Binder mutations against a Diversispora Myb-like domain-containing protein

The target is a Myb-like domain-containing protein from Diversispora, possibly a single domain of it.

Target sequence: MYEENLLRDILIKEIKTEKRTSEINWNDVLSKFKGKGGNRDKKALQERYRNYIHPKVYVLGERKRYLFSKEQIYSIIYQKENNEKIGWKDIADNLNEMIDMENELNKANMENKLPRCTPNQVKNKYNTIMSIIKIEETEEIKEMEKIEEIKEMEKIDKMKIGYIL

Starting minibinder, 82 residues: MTREEFERRLKRLLDRLREASDVLEEGRSVEEARRMLDEIERDFDELEEEVLRSGDGYMMGKHIMGGSVFDAVRRQADEAAQ

Folding the sequences together gives this model.
């Protein structure tokens, strides 16, 4: 938080002019950053700008990568599940075909055209979703193990009641 | 159902959807466009049933995207009726 605000303050002009990462003098930025107490290397500052601070990626303090709709997410998963050999470009091409169709048919709302996607965006989204699913499956297993422990404890309590009687 | 048969049926549905969108953009008849959409929706539902029976992830994924396009035109028609 503090170091991010420091970096934003140093980059105010570059943010306002929407400079690309390659257009910024990072040696100068790093020197200013360290001179003000920052403790990061140049690569870390570049990645922070590219992924979180650049105006086209970051609005109102929220990180914004390309966000797929629910339908697009299901489409990515369904396509990959049934064809191990399908390339990320193939999936992106299919999505973009339908995105283009929706934009064409919704001509009256040209201001809100849906963004096209890249193969890397599709791949990254798929890997993120699969990682989330794996975490959720692990949590379900832990919850099931907890429920089984509760049932075991209840069985023991029933035996104790019968023993006392 | 083969993927080739699916692509042909989906293409025909999307072409009919384009026609309904054109009716709306021309300001002709919202009732005509809504009737066209009702027919298209039934055919989308029939296609969905065959796609689900196939278990083919490619067809399922693309059919869902087709539904998103249909919904966009339906919203346009509903707004025009207000």
């Amino acid at each position: 938080m503090y170091e991010e605000n420091l970096l934003r303050d140093i980059l105010i002009k570059e943010i306002k002019t929407e400079k690309r990462t390659s257009e910024i003098n990072w040696n100068d930025v790093l020197s200013k950053f360290k001179g003000k107490g920052g403790n990061r290397d140049k690569k870390a500052l570049q990645e922070r700008y590219r992924n979180y601070i650049h105006p086209k990626v970051y609005v109102l303090g929220e990180r914004k990568r390309y966000l797929f709709s629910k339908e697009q997410i299901y489409s990515i998963i369904y396509q990959k599940e049934n064809n191990e050999k399908i390339g990320w470009k193939d999936i992106a091409d299919n999505l973009n075909e339908m995105i283009d169709m929706e934009n064409e048919l919704n001509k009256a709302n040209m201001e809100n055209k849906l963004p096209r996607c890249t193969p890397n965006q599709v791949k990254n989204k798929y890997n993120t979703i699969m990682s989330i699913i794996k975490i959720e499956e692990t949590e379900e297993i832990k919850e099931m193990e907890k429920i089984e422990e509760i049932k075991e404890m209840e069985k023991i309590d029933k035996m104790k009641i019968g023993y006392i009687l | 159902m083969t993927r080739e048969e699916f692509e042909r049926r989906l293409k025909r549905l999307l072409d009919r959807l384009r026609e309904a969108s054109d009716v709306l953009e021309e300001g002709r008849s919202v009732e005509e466009a809504r009737r066209m959409l009702d027919e298209i929706e039934r055919d989308f539902d029939e296609l969905e049933e065959e796609v689900l029976r196939s278990g083919d992830g490619y067809m399922m994924g693309k059919h869902i995207m087709g539904g998103s396009v249909f919904d966009a035109v339906r919203r346009q028609a509903d707004e025009a009726a207000q």

Every structure and binding effect described here is computed, not measured.

The first design carries L14T+K62D, in binder helices 1 and 3, and its predicted effect is to reduce binding relative to the parent, the best design so far. The mutations shrink a hydrophobic side chain and reverse a charge. Neither binder is placed reliably on the target, so contacts cannot explain the loss. The starting sequence stays the parent.

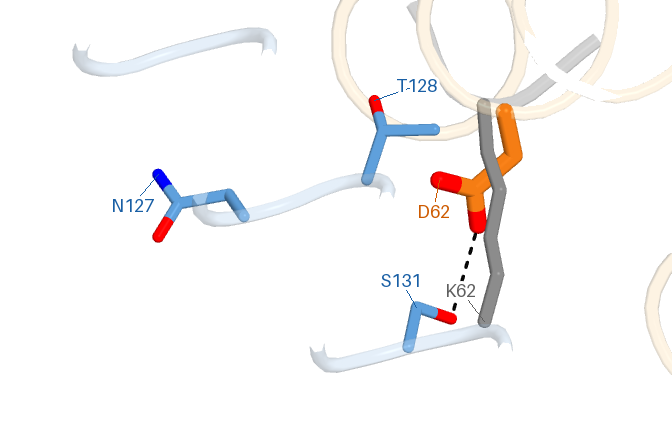
K62D near target N127, T128 and S131, with the old binder laid onto the new pose, the old side chain gray, the new one orange and target residues blue. Dashes in these pictures mark polar contacts in a single prediction; only those that persist from model to model count as bonds in the text.

The R18D design is predicted to bind more weakly than the parent. A long, positive side chain in helix 1 becomes a short, negative one. Aspartate is a poorer helix former, which may matter, but the binding pose is uncertain both before and after.

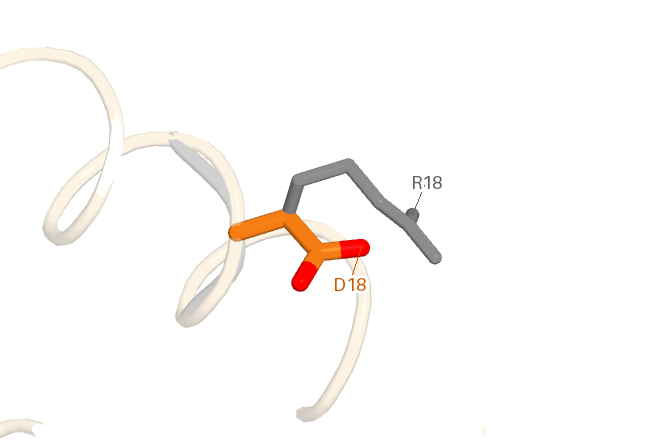
R18D, with the old binder laid onto the new pose and no target residue close enough to draw.

Given R3L, binding is expected to be about the same. Replacing a charge with a hydrophobic side chain at the start of helix 1 leaves the binder without a dependable pose, and the mutation is not kept.

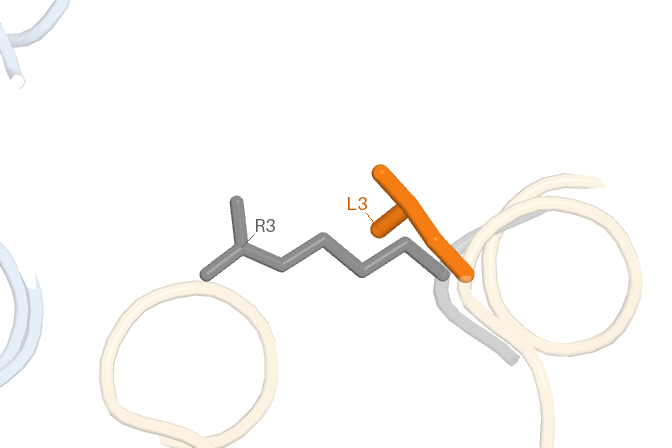
R3L, with the old binder overlaid on the new pose and no target residue within drawing range.

G57T+F70L reduces predicted binding. Both mutations are in helix 3, one adding a small polar side chain and the other trading an aromatic ring for a smaller aliphatic group. The pose remains unresolved, and their effects cannot be separated.

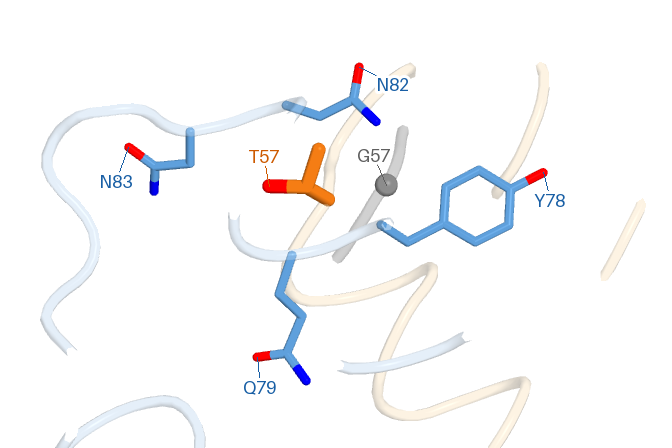
G57T with target Y78, Q79, N82 and N83.

Against the parent, the G61S design is modelled as the weaker binder. Serine adds bulk and a hydroxyl where helix 3 had no side chain. Space may be tight here, though there are no trustworthy contacts to confirm it.

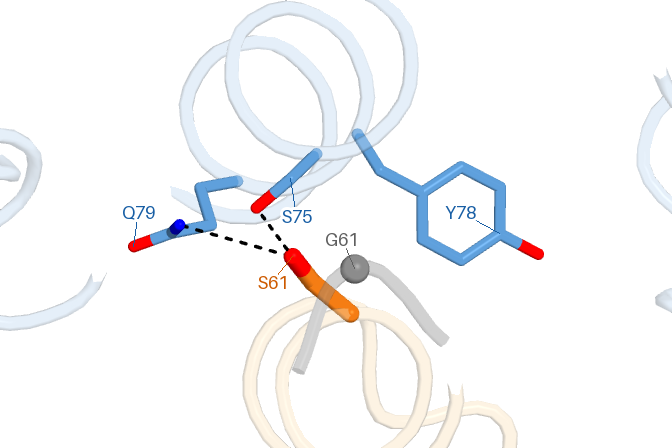
G61S with target S75, Y78 and Q79.

With R75L, the expectation is diminished binding. The mutation removes a positive charge late in helix 3. Neither version docks convincingly, so the cause is unclear.

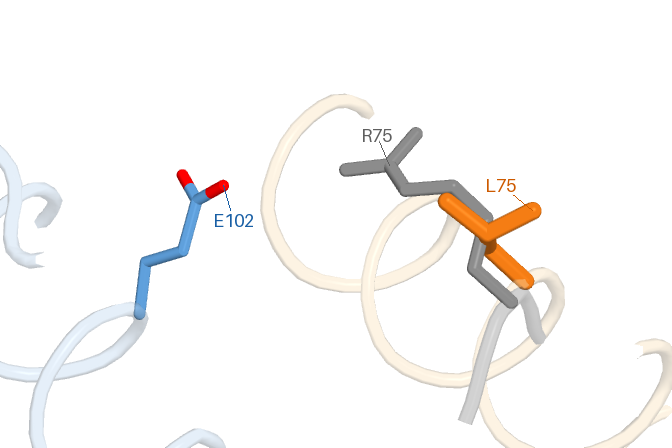
R75L with target E102.

G57R+S68R lowers computed binding. Large, positive side chains replace small ones in helix 3 without settling the binder on the target. Neither mutation can be blamed alone, and the parent is still the starting sequence.

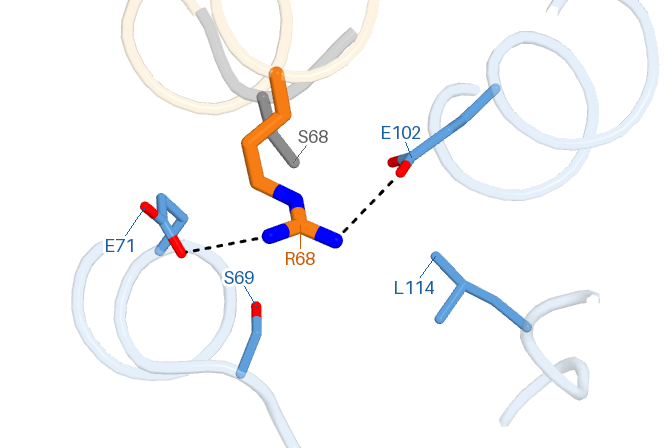
S68R with target S69, E71, E102 and L114.

The M65L design is predicted to bind far more tightly than the parent. With methionine at this helix 3 position the binder has no reliable placement. With leucine it takes a defined pose, in which L65 rests against target Q72, S75, L95 and M98. Leucine is similar in size to methionine but branched and less flexible, so it plausibly fits the hydrophobic surface of L95 and M98 while giving up less freedom of motion. This design becomes the parent.

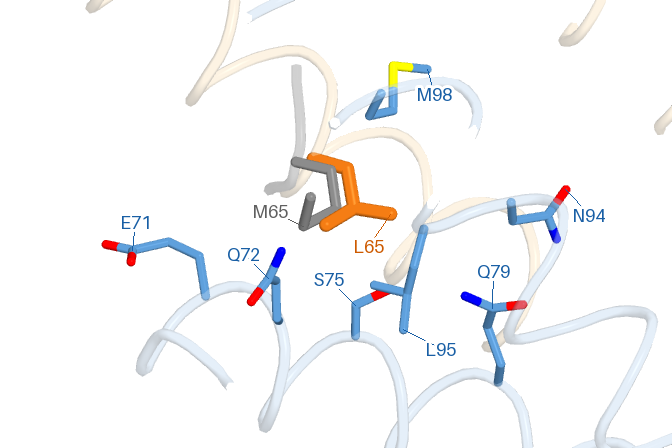
M65L with target E71, Q72, S75, Q79, N94, L95 and M98.

Given L14I+A72S, weaker binding is expected. In helix 1, binder L14 lies against target M98 and M101, whereas I14 reaches only M101. In helix 3, position 72 meets target E102 as either alanine or serine. Binder V69 also loses its packing with M98 and M101. Poorer coverage of these methionines is a likely cost, although neither mutation is tested alone.

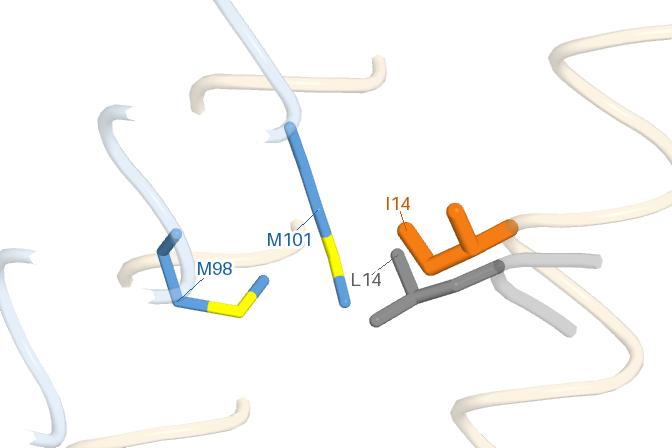
L14I with target M98 and M101.

The predicted effect of G57R alone is to reduce binding. Binder G57, early in helix 3, only grazes target Y78, Q79 and N82. Arginine packs against Y78 and N82 and forms a salt bridge with target E81. These gains do not explain the result, but ordering a long, charged side chain may cost more than they return.

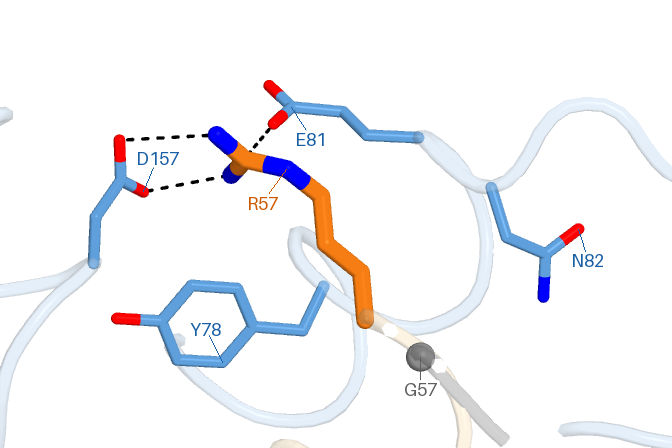
G57R with target Y78, E81, N82 and D157.

Compared with the parent, the V69I design is computed to bind more weakly. Binder V69 in helix 3 sits against target M98 and M101, and isoleucine keeps both while also reaching target E102. Its extra carbon may crowd an already snug fit or bring nonpolar surface up against a carboxylate.

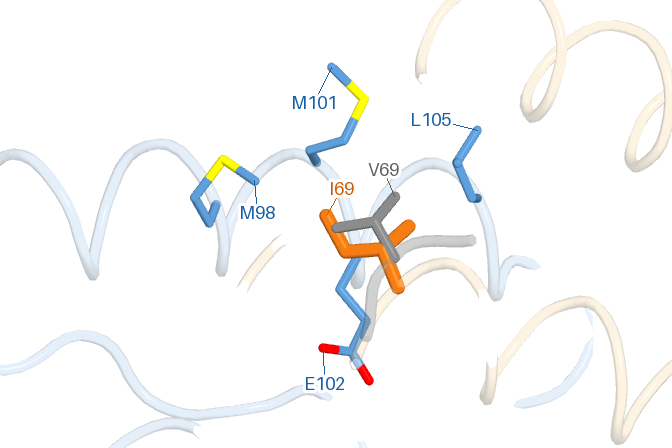
V69I with target M98, M101, E102 and L105.

With Y58N, binding is expected to fall sharply. Binder Y58 in helix 3 makes only light contact with target Y78, Q79, I86 and N94, and asparagine is similarly loose beside Y78, Q79, N82 and I86. Elsewhere, binder E25 loses its packing with target K107. The local contacts hardly account for so large a drop. The aromatic ring may shield nonpolar surface or help orient the binder.

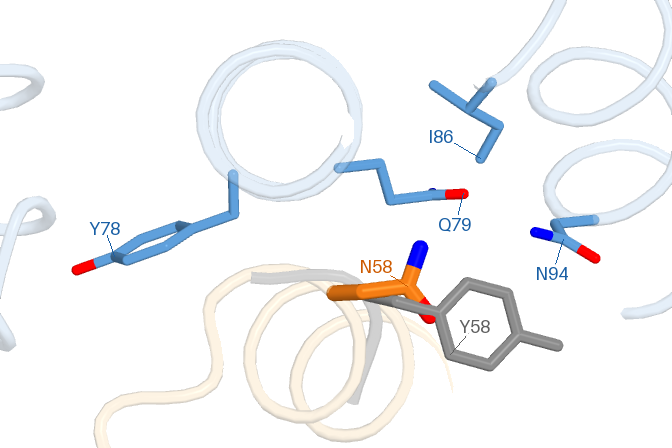
Y58N with target Y78, Q79, I86 and N94.

S21A does essentially nothing to predicted binding. Binder S21 in helix 1 just brushes target L105, and alanine packs against it. Binder L17 also gains packing with L105, as does binder Q76 with target N106. A nonpolar group suits a leucine neighbour, but these additions seem too modest to matter. The parent still carries only M65L.

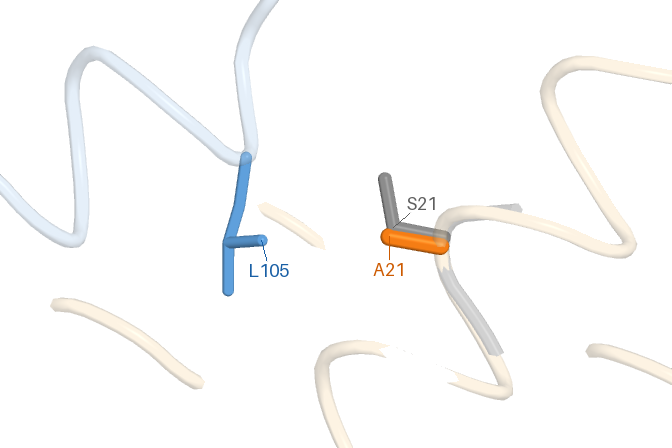
S21A with target L105, the old binder laid onto the new pose.

The L17V+S21F design is modelled to bind more tightly than the parent. In helix 1, position 17 only skims target L105 before and after, while F21 spreads across target L105, N106 and K107, well beyond the reach of serine. Packing also appears between binder Y58 and target I86, binder L65 and target N94, and binder Q76 and target N106. The ring probably suits the leucine and the aliphatic stem of the lysine in this target loop, but a contribution from L17V cannot be excluded. Both mutations pass into the new parent.

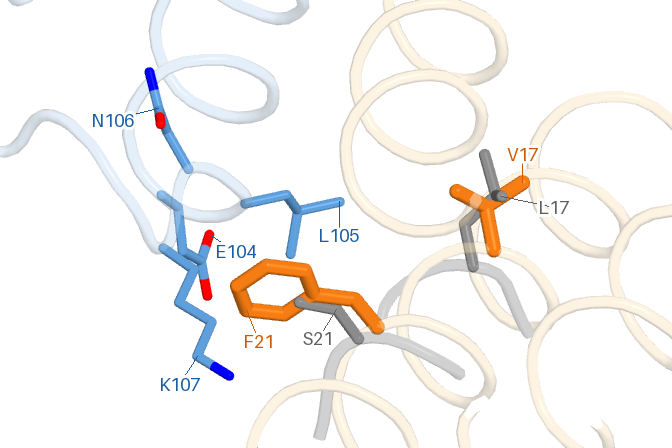
L17V+S21F with target E104, L105, N106 and K107.

Given G57T alone, improved binding is expected. In place of glycine's faint contacts, T57 packs against target Y78 and E81, hydrogen bonds to their backbones and also hydrogen bonds to target N83. Binder R3 gains a hydrogen bond to N83 and binder Y58 gains one to target N94, while binder K62 loses its salt bridge with target E97. A short side chain with a hydroxyl appears to fit this helix end and loop better than arginine does. The earlier loss with G57T came alongside F70L and in a parent with no settled pose, either of which could explain the difference. G57T is carried forward.

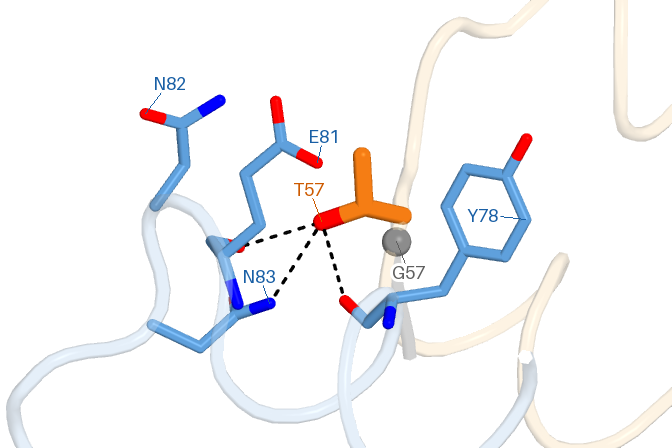
G57T with target Y78, E81, N82 and N83.

I64Y greatly reduces predicted binding. Binder I64 in helix 3 nestles against target E71 and Y78, and with tyrosine the binder can no longer be placed with confidence. The longer, rigid ring probably lacks room there.

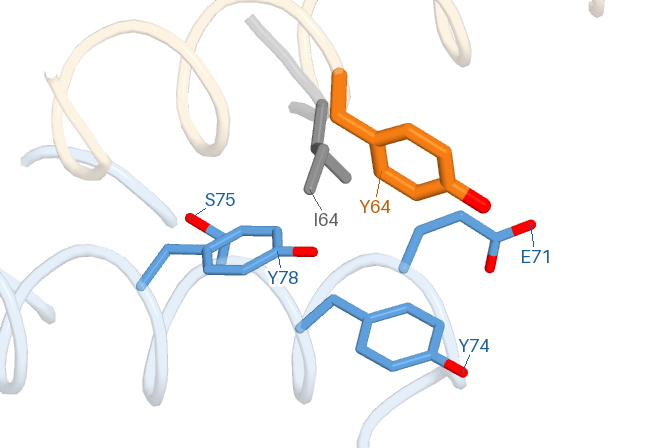
I64Y with target E71, Y74, S75 and Y78.

The R12E design and the parent are predicted to bind about equally. This helix 1 position has no lasting contact with the target as arginine or glutamate, which is probably why the charge reversal is tolerated. The parent is unchanged.

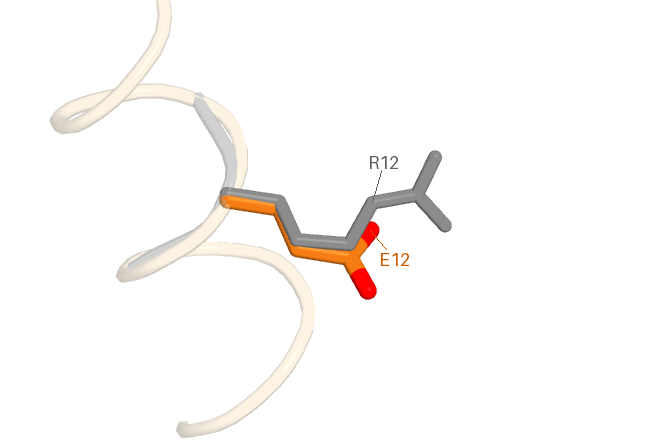
R12E, with no target residue close enough to draw.

The best design overall is L17V+S21F+G57T+M65L. It has a confidently modelled interface and is predicted to bind far better than the start.

Final sequence: MTREEFERRLKRLLDRVREAFDVLEEGRSVEEARRMLDEIERDFDELEEEVLRSGDTYMMGKHILGGSVFDAVRRQADEAAQ

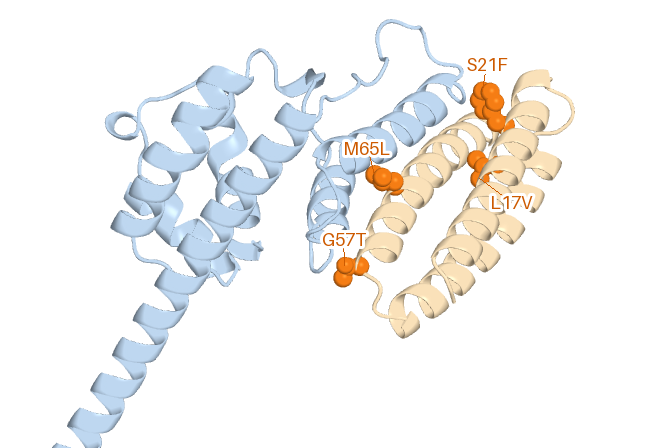
The whole final complex, with the target pale blue, the binder pale orange and the side chains that differ from the start as orange spheres.

Against this target, the predictions favor a binder that lays compact hydrophobic side chains along the helical surface formed by target E71 to Y78 and N94 to E102. Leucine at binder position 65 is the clearest gain, fitting against target Q72, S75, N94, L95 and M98. Around it, binder I64 and M60 meet target Y78, and binder L14 and V69 cover target M98 and M101. Glycine is preferred to serine at binder position 61, whose backbone hydrogen bonds to target S75 in the final model, although that comparison comes from uncertain poses.

At one end of the site, the predictions favor a small hydrogen-bonding side chain, threonine, at binder position 57, with the aromatic Y58 kept beside target I86 and N94. At the other, they favor binder F21, tested only together with V17, against the target loop from L105 to K107. Binder L24, E25, V73 and Q76 also contact that loop, and binder R18 forms a salt bridge with target E104 beside it.

The mutations predicted to cost most are I64Y and Y58N, with G57R and V69I also unfavorable. Those last two add contacts and still lose, so the predictions appear to reward a side chain that fits its site over one that simply touches more of the target.